A nanobody against V-type ATP synthase subunit F

The target was V-type ATP synthase subunit F from Chloroflexota: MLKDDTTMRMYVIGNEDAVLGFSLVGVDGRAVRNASDLSATLDACLNDETVGLLLITADVSPWARERIDELKVTSTSPLVVEIPGENTGTRYDSLTDFVQRAMGIQLGGE

The starting nanobody, numbered sequentially rather than by an antibody scheme, was: QVQLVESGGGMVQPGGSLRLSCAASGFTIRRSIMSWVRRAPGKGPEWVSTIIVKVGFISYAESVEGRFTISRDNAKNTLYLQMNSLKPEDTALYYCAKLPNGDLVSGKFYWGQGTQVTVSS

All structures and binding outcomes described here were computed predictions, not measurements.

The first trial was F57L, in CDR2, and its predicted effect on affinity was detrimental. The binder's Phe57 had rested against target Tyr92, Leu95 and Thr96, and with leucine there the complex could not be modelled reliably. Leucine kept the hydrophobic character but probably lacked the ring's breadth. The starting design remained the baseline, the best design so far and the one on which each edit was made.

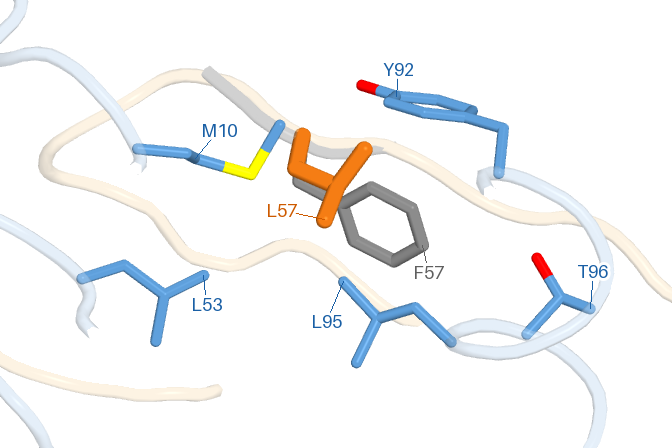
F57L overlaid on the baseline pose near target Tyr92, Leu95 and Thr96, with the old side chain gray, the new one orange and target residues blue. Dashes in these pictures mark polar contacts in a single prediction; the text goes by what most predictions agree on, which may be fewer bonds.

When S106E was introduced into CDR3, predicted binding weakened. The binder's Ser106 had only grazed target Gln106, and the glutamate variant had no dependable placement. So slight a contact did not explain the loss.

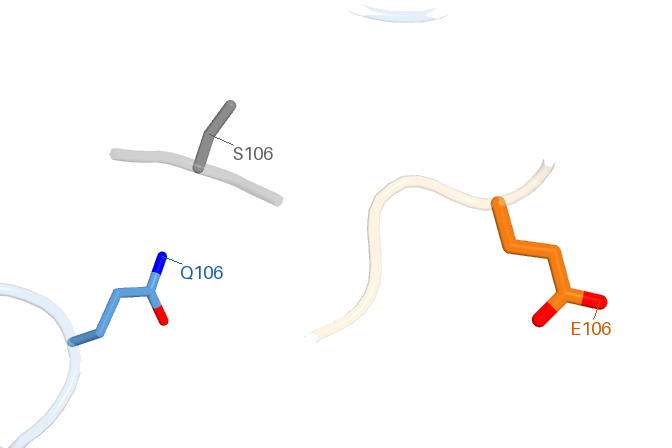
S106E overlaid on the baseline pose beside target Gln106.

Swapping in V55N, in CDR2, gave a weaker predicted binder. The valine had nestled among target Met8, Met10, Gly52 and Leu53, where loops meet strands. Asparagine left the binding mode uncertain, plausibly because its amide would have to shed water to enter a largely nonpolar patch.

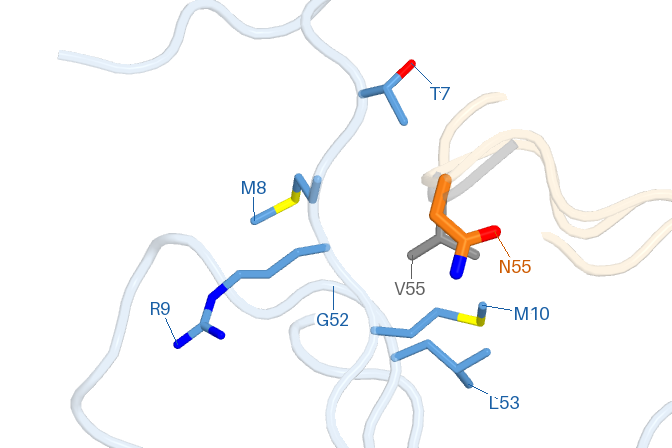
V55N overlaid on the baseline pose among target Met8, Met10, Gly52 and Leu53.

Computed affinity after G56I, at the next CDR2 position, stood below that of the baseline. The glycine had just brushed target Thr7, and the variant could not be placed with confidence. A branched side chain may have crowded the loop or restricted a backbone shape that glycine allowed.

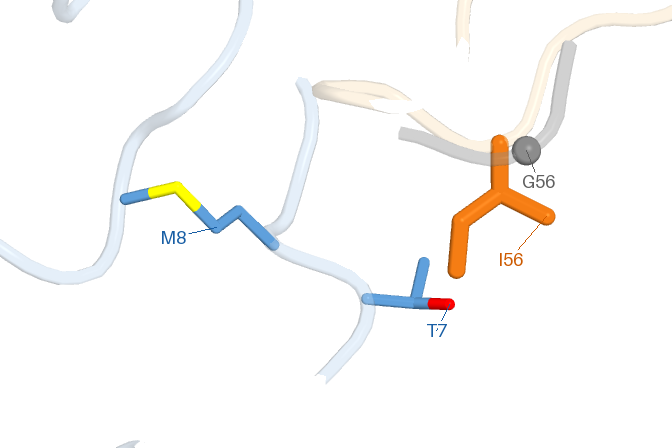
G56I overlaid on the baseline pose near target Thr7 and Met8.

The expected effect of V105D, in CDR3, was unfavorable for affinity. The binder's Val105 had leaned on target Ile105 while its backbone hydrogen-bonded to target Gln106. No convincing complex emerged with aspartate, whose charge was probably a poor neighbor for the isoleucine.

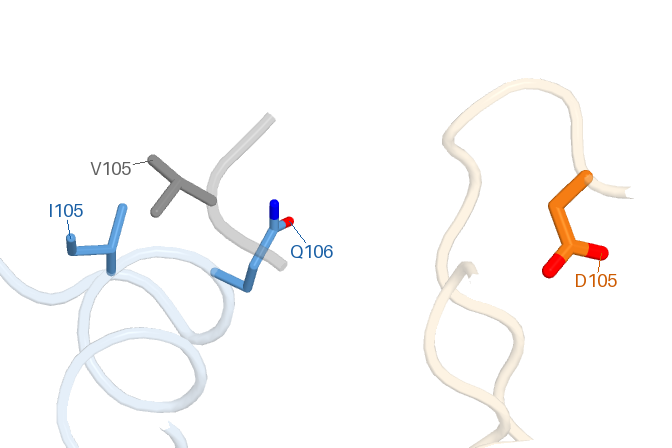
V105D overlaid on the baseline pose beside target Ile105 and Gln106.

When V105N was put at the same position, modelled binding also weakened. Again the nanobody had no reliable placement. Since asparagine is neutral, charge alone seemed insufficient to explain both results, and the loss of valine's nonpolar contact with target Ile105 was the likelier common cause.

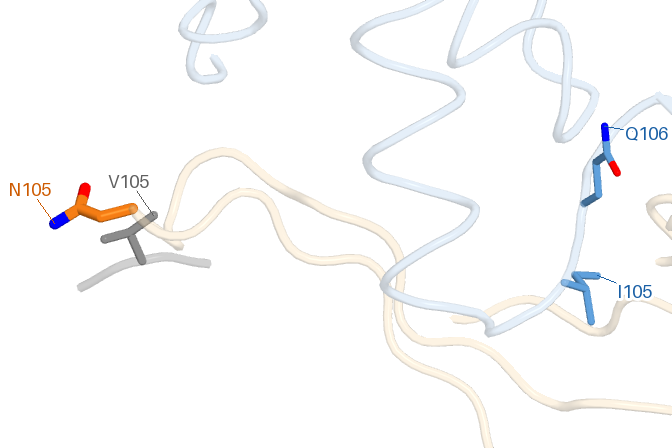
V105N beside target Ile105 and Gln106.

With S35A swapped into CDR1, the nanobody ended up a weaker binder in the prediction. The serine had made only marginal contact with target Met103, and the alanine variant's pose was uncertain. The hydroxyl may have mattered within the nanobody itself, but the target contacts offered no explanation.

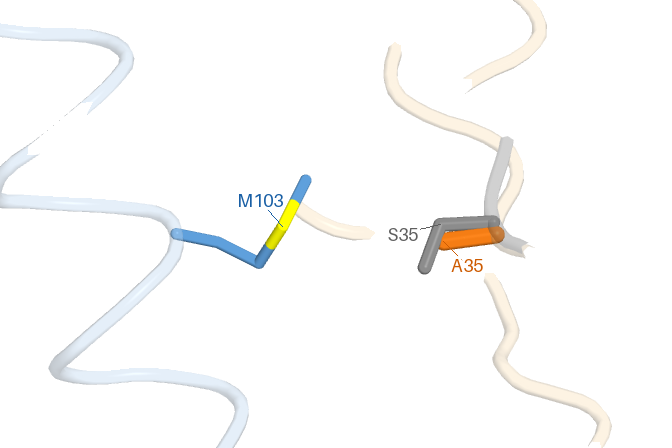
S35A beside target Met103.

Predicted affinity after F57W, in CDR2, stood far above that of the baseline. Tryptophan kept the packing against target Leu95 and Thr96, gave up that against Tyr92, and reached Met10 and Val99. The binder's Ile52 also came to rest on target Leu53. The larger indole apparently bridged the target helix and the strand carrying Met10, consistent with the smaller leucine having fared worse than phenylalanine. F57W was carried forward.

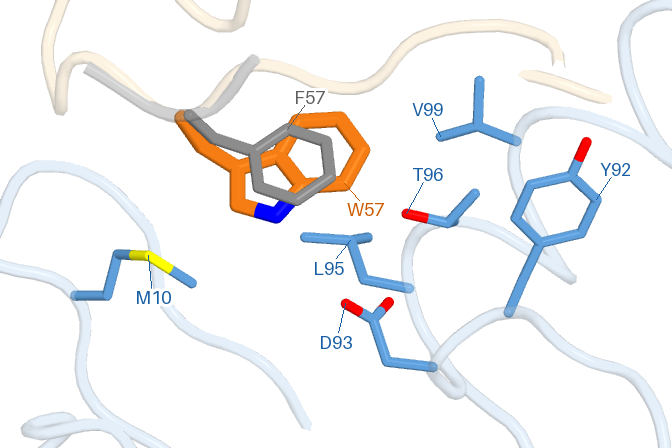
F57W among target Met10, Tyr92, Leu95, Thr96 and Val99.

The computed effect of G102N, in CDR3, was to lower affinity. The binder's Gly102 had formed a main-chain hydrogen bond with the backbone of target Lys72. Asparagine lost it and merely skimmed Lys72, Leu79, Val80 and Val81, while binder Val105 parted from target Phe98. Such a close backbone approach probably left little room for a side chain, and the glycine stayed.

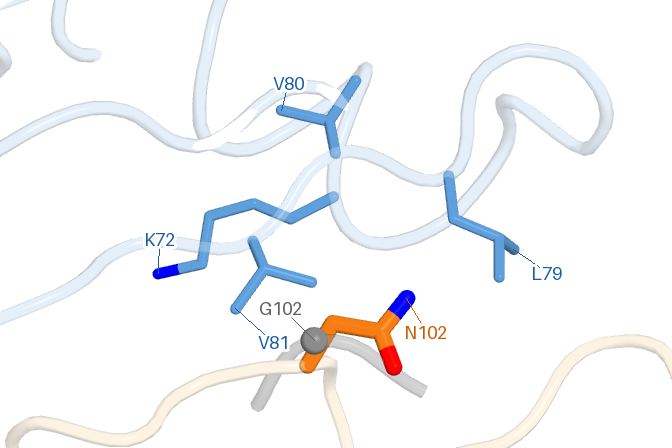
G102N near target Lys72, Leu79, Val80 and Val81.

When K54V was introduced into CDR2, predicted binding improved. Valine preserved the backbone pairing with target Met8 and the packing on Met8 and Gly52, though lysine's hydrogen bond to the Thr76 backbone disappeared. CDR3 adjusted too: binder Gly102 gained a backbone bond with target Glu82, binder Leu104 met target Val99, and binder Phe109 met target Leu107, while binder Asn101 and Val105 left target Leu79 and Phe98, respectively. A beta-branched residue may have steadied the extended backbone against Met8, although the distant changes could also have contributed. K54V joined the baseline.

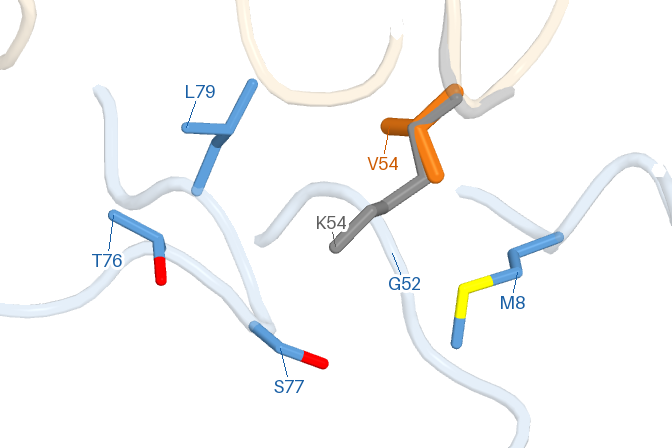
K54V near target Met8, Gly52 and Thr76.

Swapping in G56H, in CDR2, left a binder expected to be weaker. Histidine, like glycine, scarcely reached target Thr7. Elsewhere, binder Val105 regained target Phe98 and the binder's Gly107 backbone bonded to target Gln106, but binder Ser59 lost its hydrogen bond to target Thr96, and the recent CDR3 packing on target Val99 and Leu107 was undone. Together with G56I, this suggested that the loop relied on glycine's small size or flexibility.

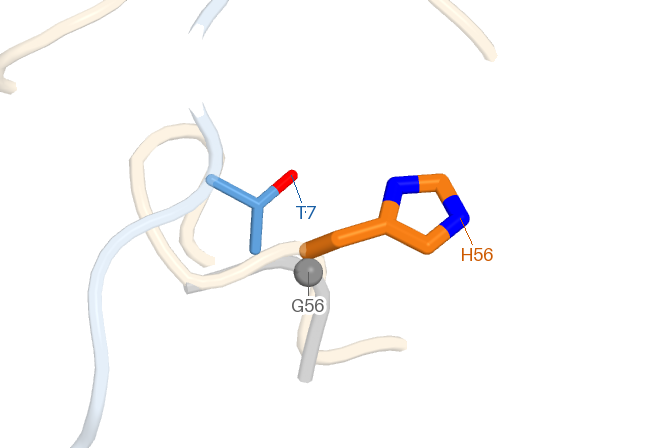
G56H beside target Thr7.

Modelled affinity after V105F, in CDR3, fell below the baseline's. Phenylalanine retained valine's contacts with target Ala102, Ile105 and Gln106 and added Phe98. However, binder Gly102 lost its backbone bond with target Glu82, and binder Phe109 came off target Leu107. The ring seemed to gain local packing at the expense of the rest of the loop.

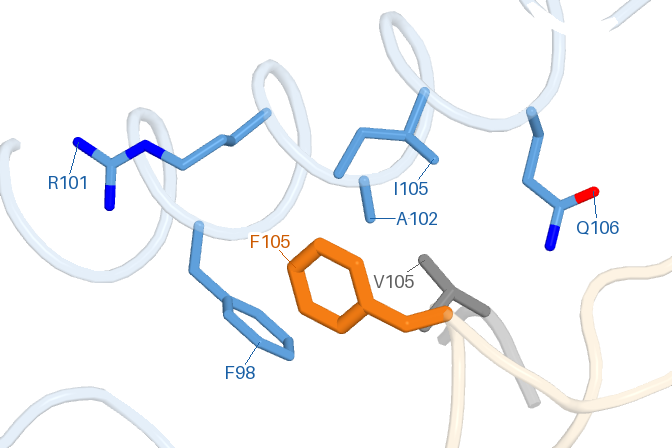
V105F among target Phe98, Ala102, Ile105 and Gln106.

The predicted effect of W57I, in CDR2, was severely detrimental to affinity. Tryptophan had spanned target Met10, Leu95, Thr96 and Val99, whereas isoleucine yielded no trustworthy complex. As with leucine, a smaller aliphatic side chain appeared unable to replace a broad aromatic face.

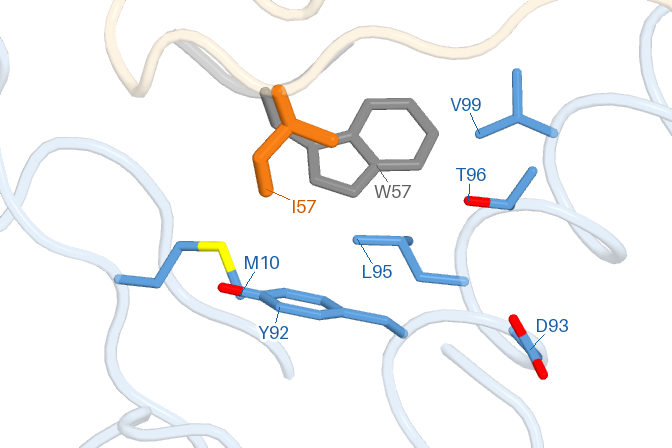
W57I among target Met10, Leu95, Thr96 and Val99.

When P100K was introduced into CDR3, computed binding improved. Proline had lightly touched target Gln106, and lysine made no persistent target contact. The changes lay elsewhere: binder Asp103 settled against target Lys72, framework Trp47 gained target Thr96, and framework Val37 moved from target Leu107 to Met103. Binder Leu99 and Leu104 lost their packing on target Met103 and Ala102, respectively. The benefit therefore looked indirect, perhaps because removing proline's constraint let the loop reseat. P100K was carried forward.

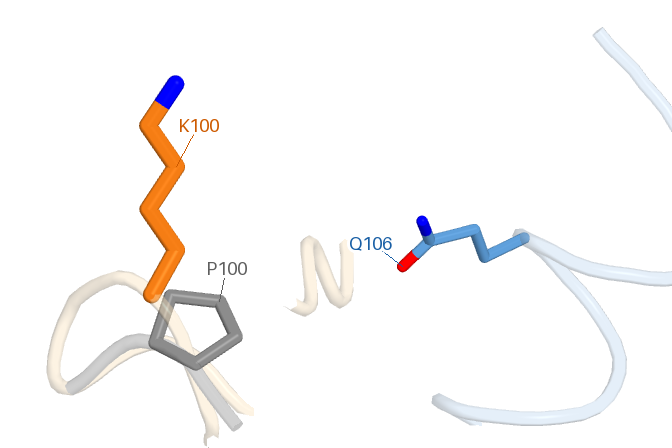
P100K near target Gln106.

With S59A swapped into CDR2, the nanobody was predicted to bind much like the baseline. Alanine still lay against target Thr96 but could not make serine's hydrogen bond to it. That bond apparently added little, perhaps because water served as an equally good partner. The edit was not kept.

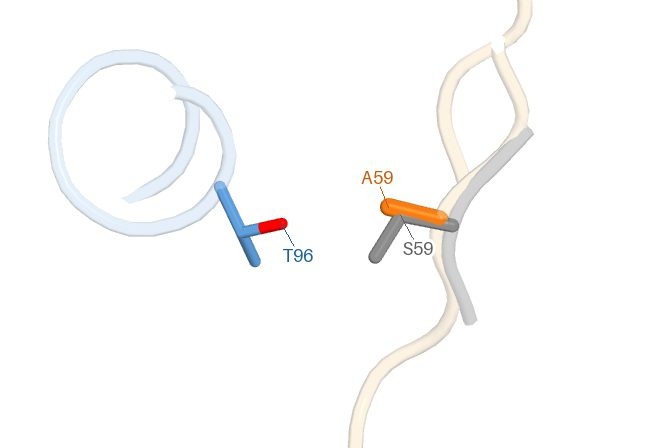
S59A beside target Thr96.

Expected affinity after V105R, in CDR3, stood far below that of the baseline. By now binder Val105 lay against target Glu82, Ile83 and Pro84, and arginine exchanged that packing for a salt bridge to Glu82. Binder Asp103 ended up near the like charge of that same glutamate, and binder Val37, Trp47 and Leu104 lost target Met103, Thr96 and Ile83, respectively. The ion pair presumably could not offset the repulsion and lost packing.

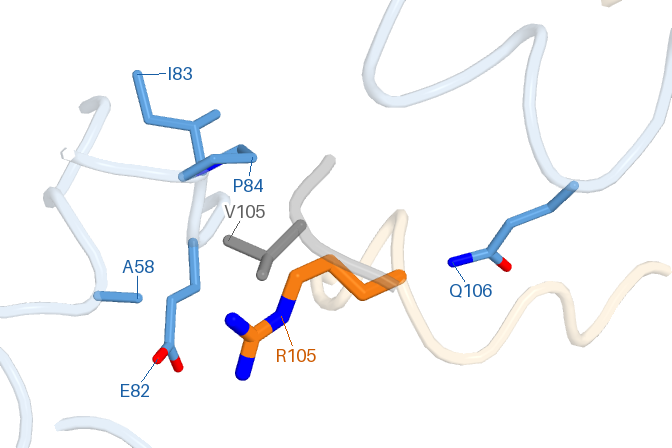
V105R near target Glu82, Ile83 and Pro84.

For R30Y, in CDR1, essentially no effect on affinity was predicted. Tyrosine kept arginine's packing on target Asp4 and its hydrogen bond to the Thr6 backbone, giving up the salt bridge with Asp4. The charge thus seemed dispensable at this position, but with no clear gain the baseline retained arginine.

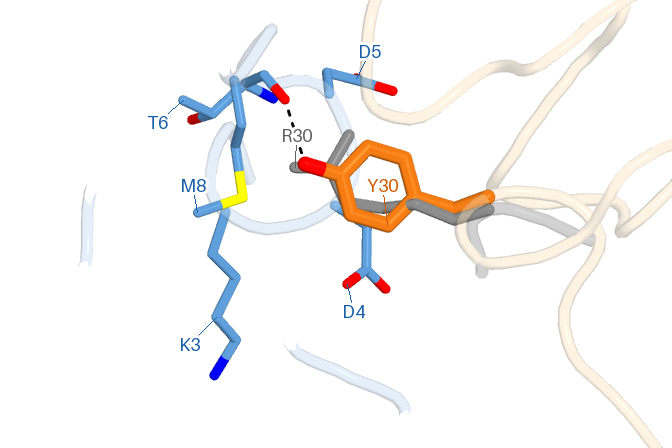
R30Y near target Asp4 and Thr6.

When T50Y was introduced into CDR2, modelled binding weakened. Tyrosine maintained threonine's contact with target Val99 and added packing and hydrogen bonding to Thr96, including its backbone. The binder's Arg30 also gained a bond to the backbone of target Asp4. Yet binder Trp57 lost target Thr96 and binder Val55 lost target Gly52, suggesting that the bulky ring displaced more valuable neighbors. Threonine was retained.

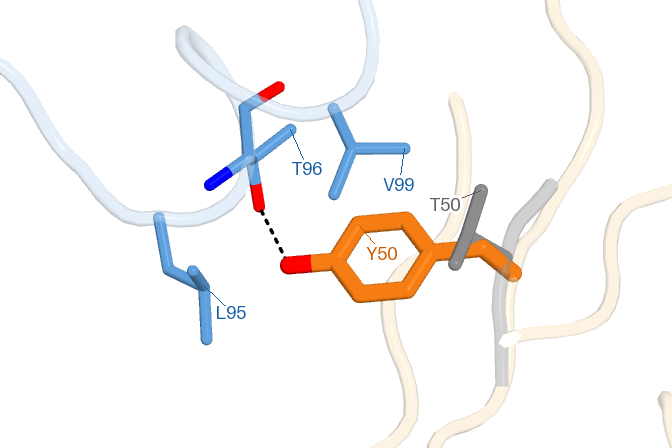
T50Y near target Leu95, Thr96 and Val99.

The best design overall was K54V+F57W+P100K, predicted to bind far better than the start and modelled with a confident interface: QVQLVESGGGMVQPGGSLRLSCAASGFTIRRSIMSWVRRAPGKGPEWVSTIIVVVGWISYAESVEGRFTISRDNAKNTLYLQMNSLKPEDTALYYCAKLKNGDLVSGKFYWGQGTQVTVSS

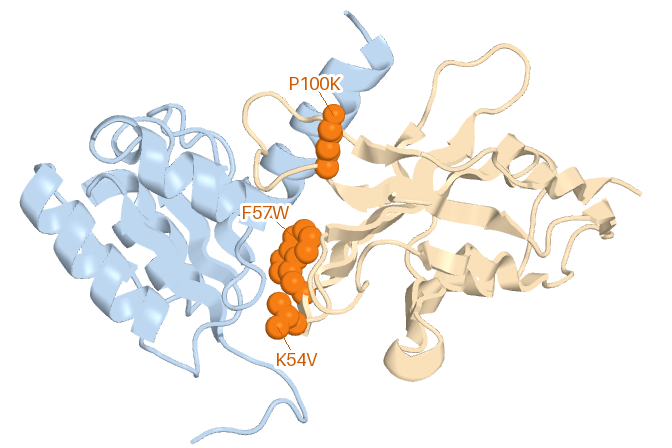
The whole K54V+F57W+P100K complex, with the target pale blue, the binder pale orange and the changed side chains as orange spheres.

Taken together, the predictions favored a binder that covered this target's nonpolar surfaces and paired with its exposed backbone. In CDR2, that meant a large aromatic at position 57, best of all tryptophan, between target Met10 and Leu95, and a nonpolar valine at 55 against target Met8, Met10 and Leu53. Valine was preferred to lysine at 54, where the backbone paired with target Met8. In CDR3, the predictions favored glycine at 102 for backbone bonding to target Lys72 and Glu82, a compact valine at 105, and lysine over proline at 100, probably for the loop's shape.

Other binder residues shared the final interface but were never varied. Leu104 lay among target Val81, Ile83, Phe98 and Val99, while binder Val37, Pro45, Trp47, Phe109 and Trp111 covered the helical surface around target Met103 and Leu107. Binder Arg31 and Asp103 formed salt bridges with target Asp4 and Lys72, respectively.

The predictions were indifferent to the binder's charge at 30 and hydroxyl at 59. They disfavored aliphatic residues at 57, asparagine at 55, polar or bulky residues at 105, tyrosine at 50 and replacement of glycine at 56 or 102, as well as S35A and S106E for less evident reasons. Above all, they favored side chains that fitted the available space over those that won a new local contact by unsettling the packing around them.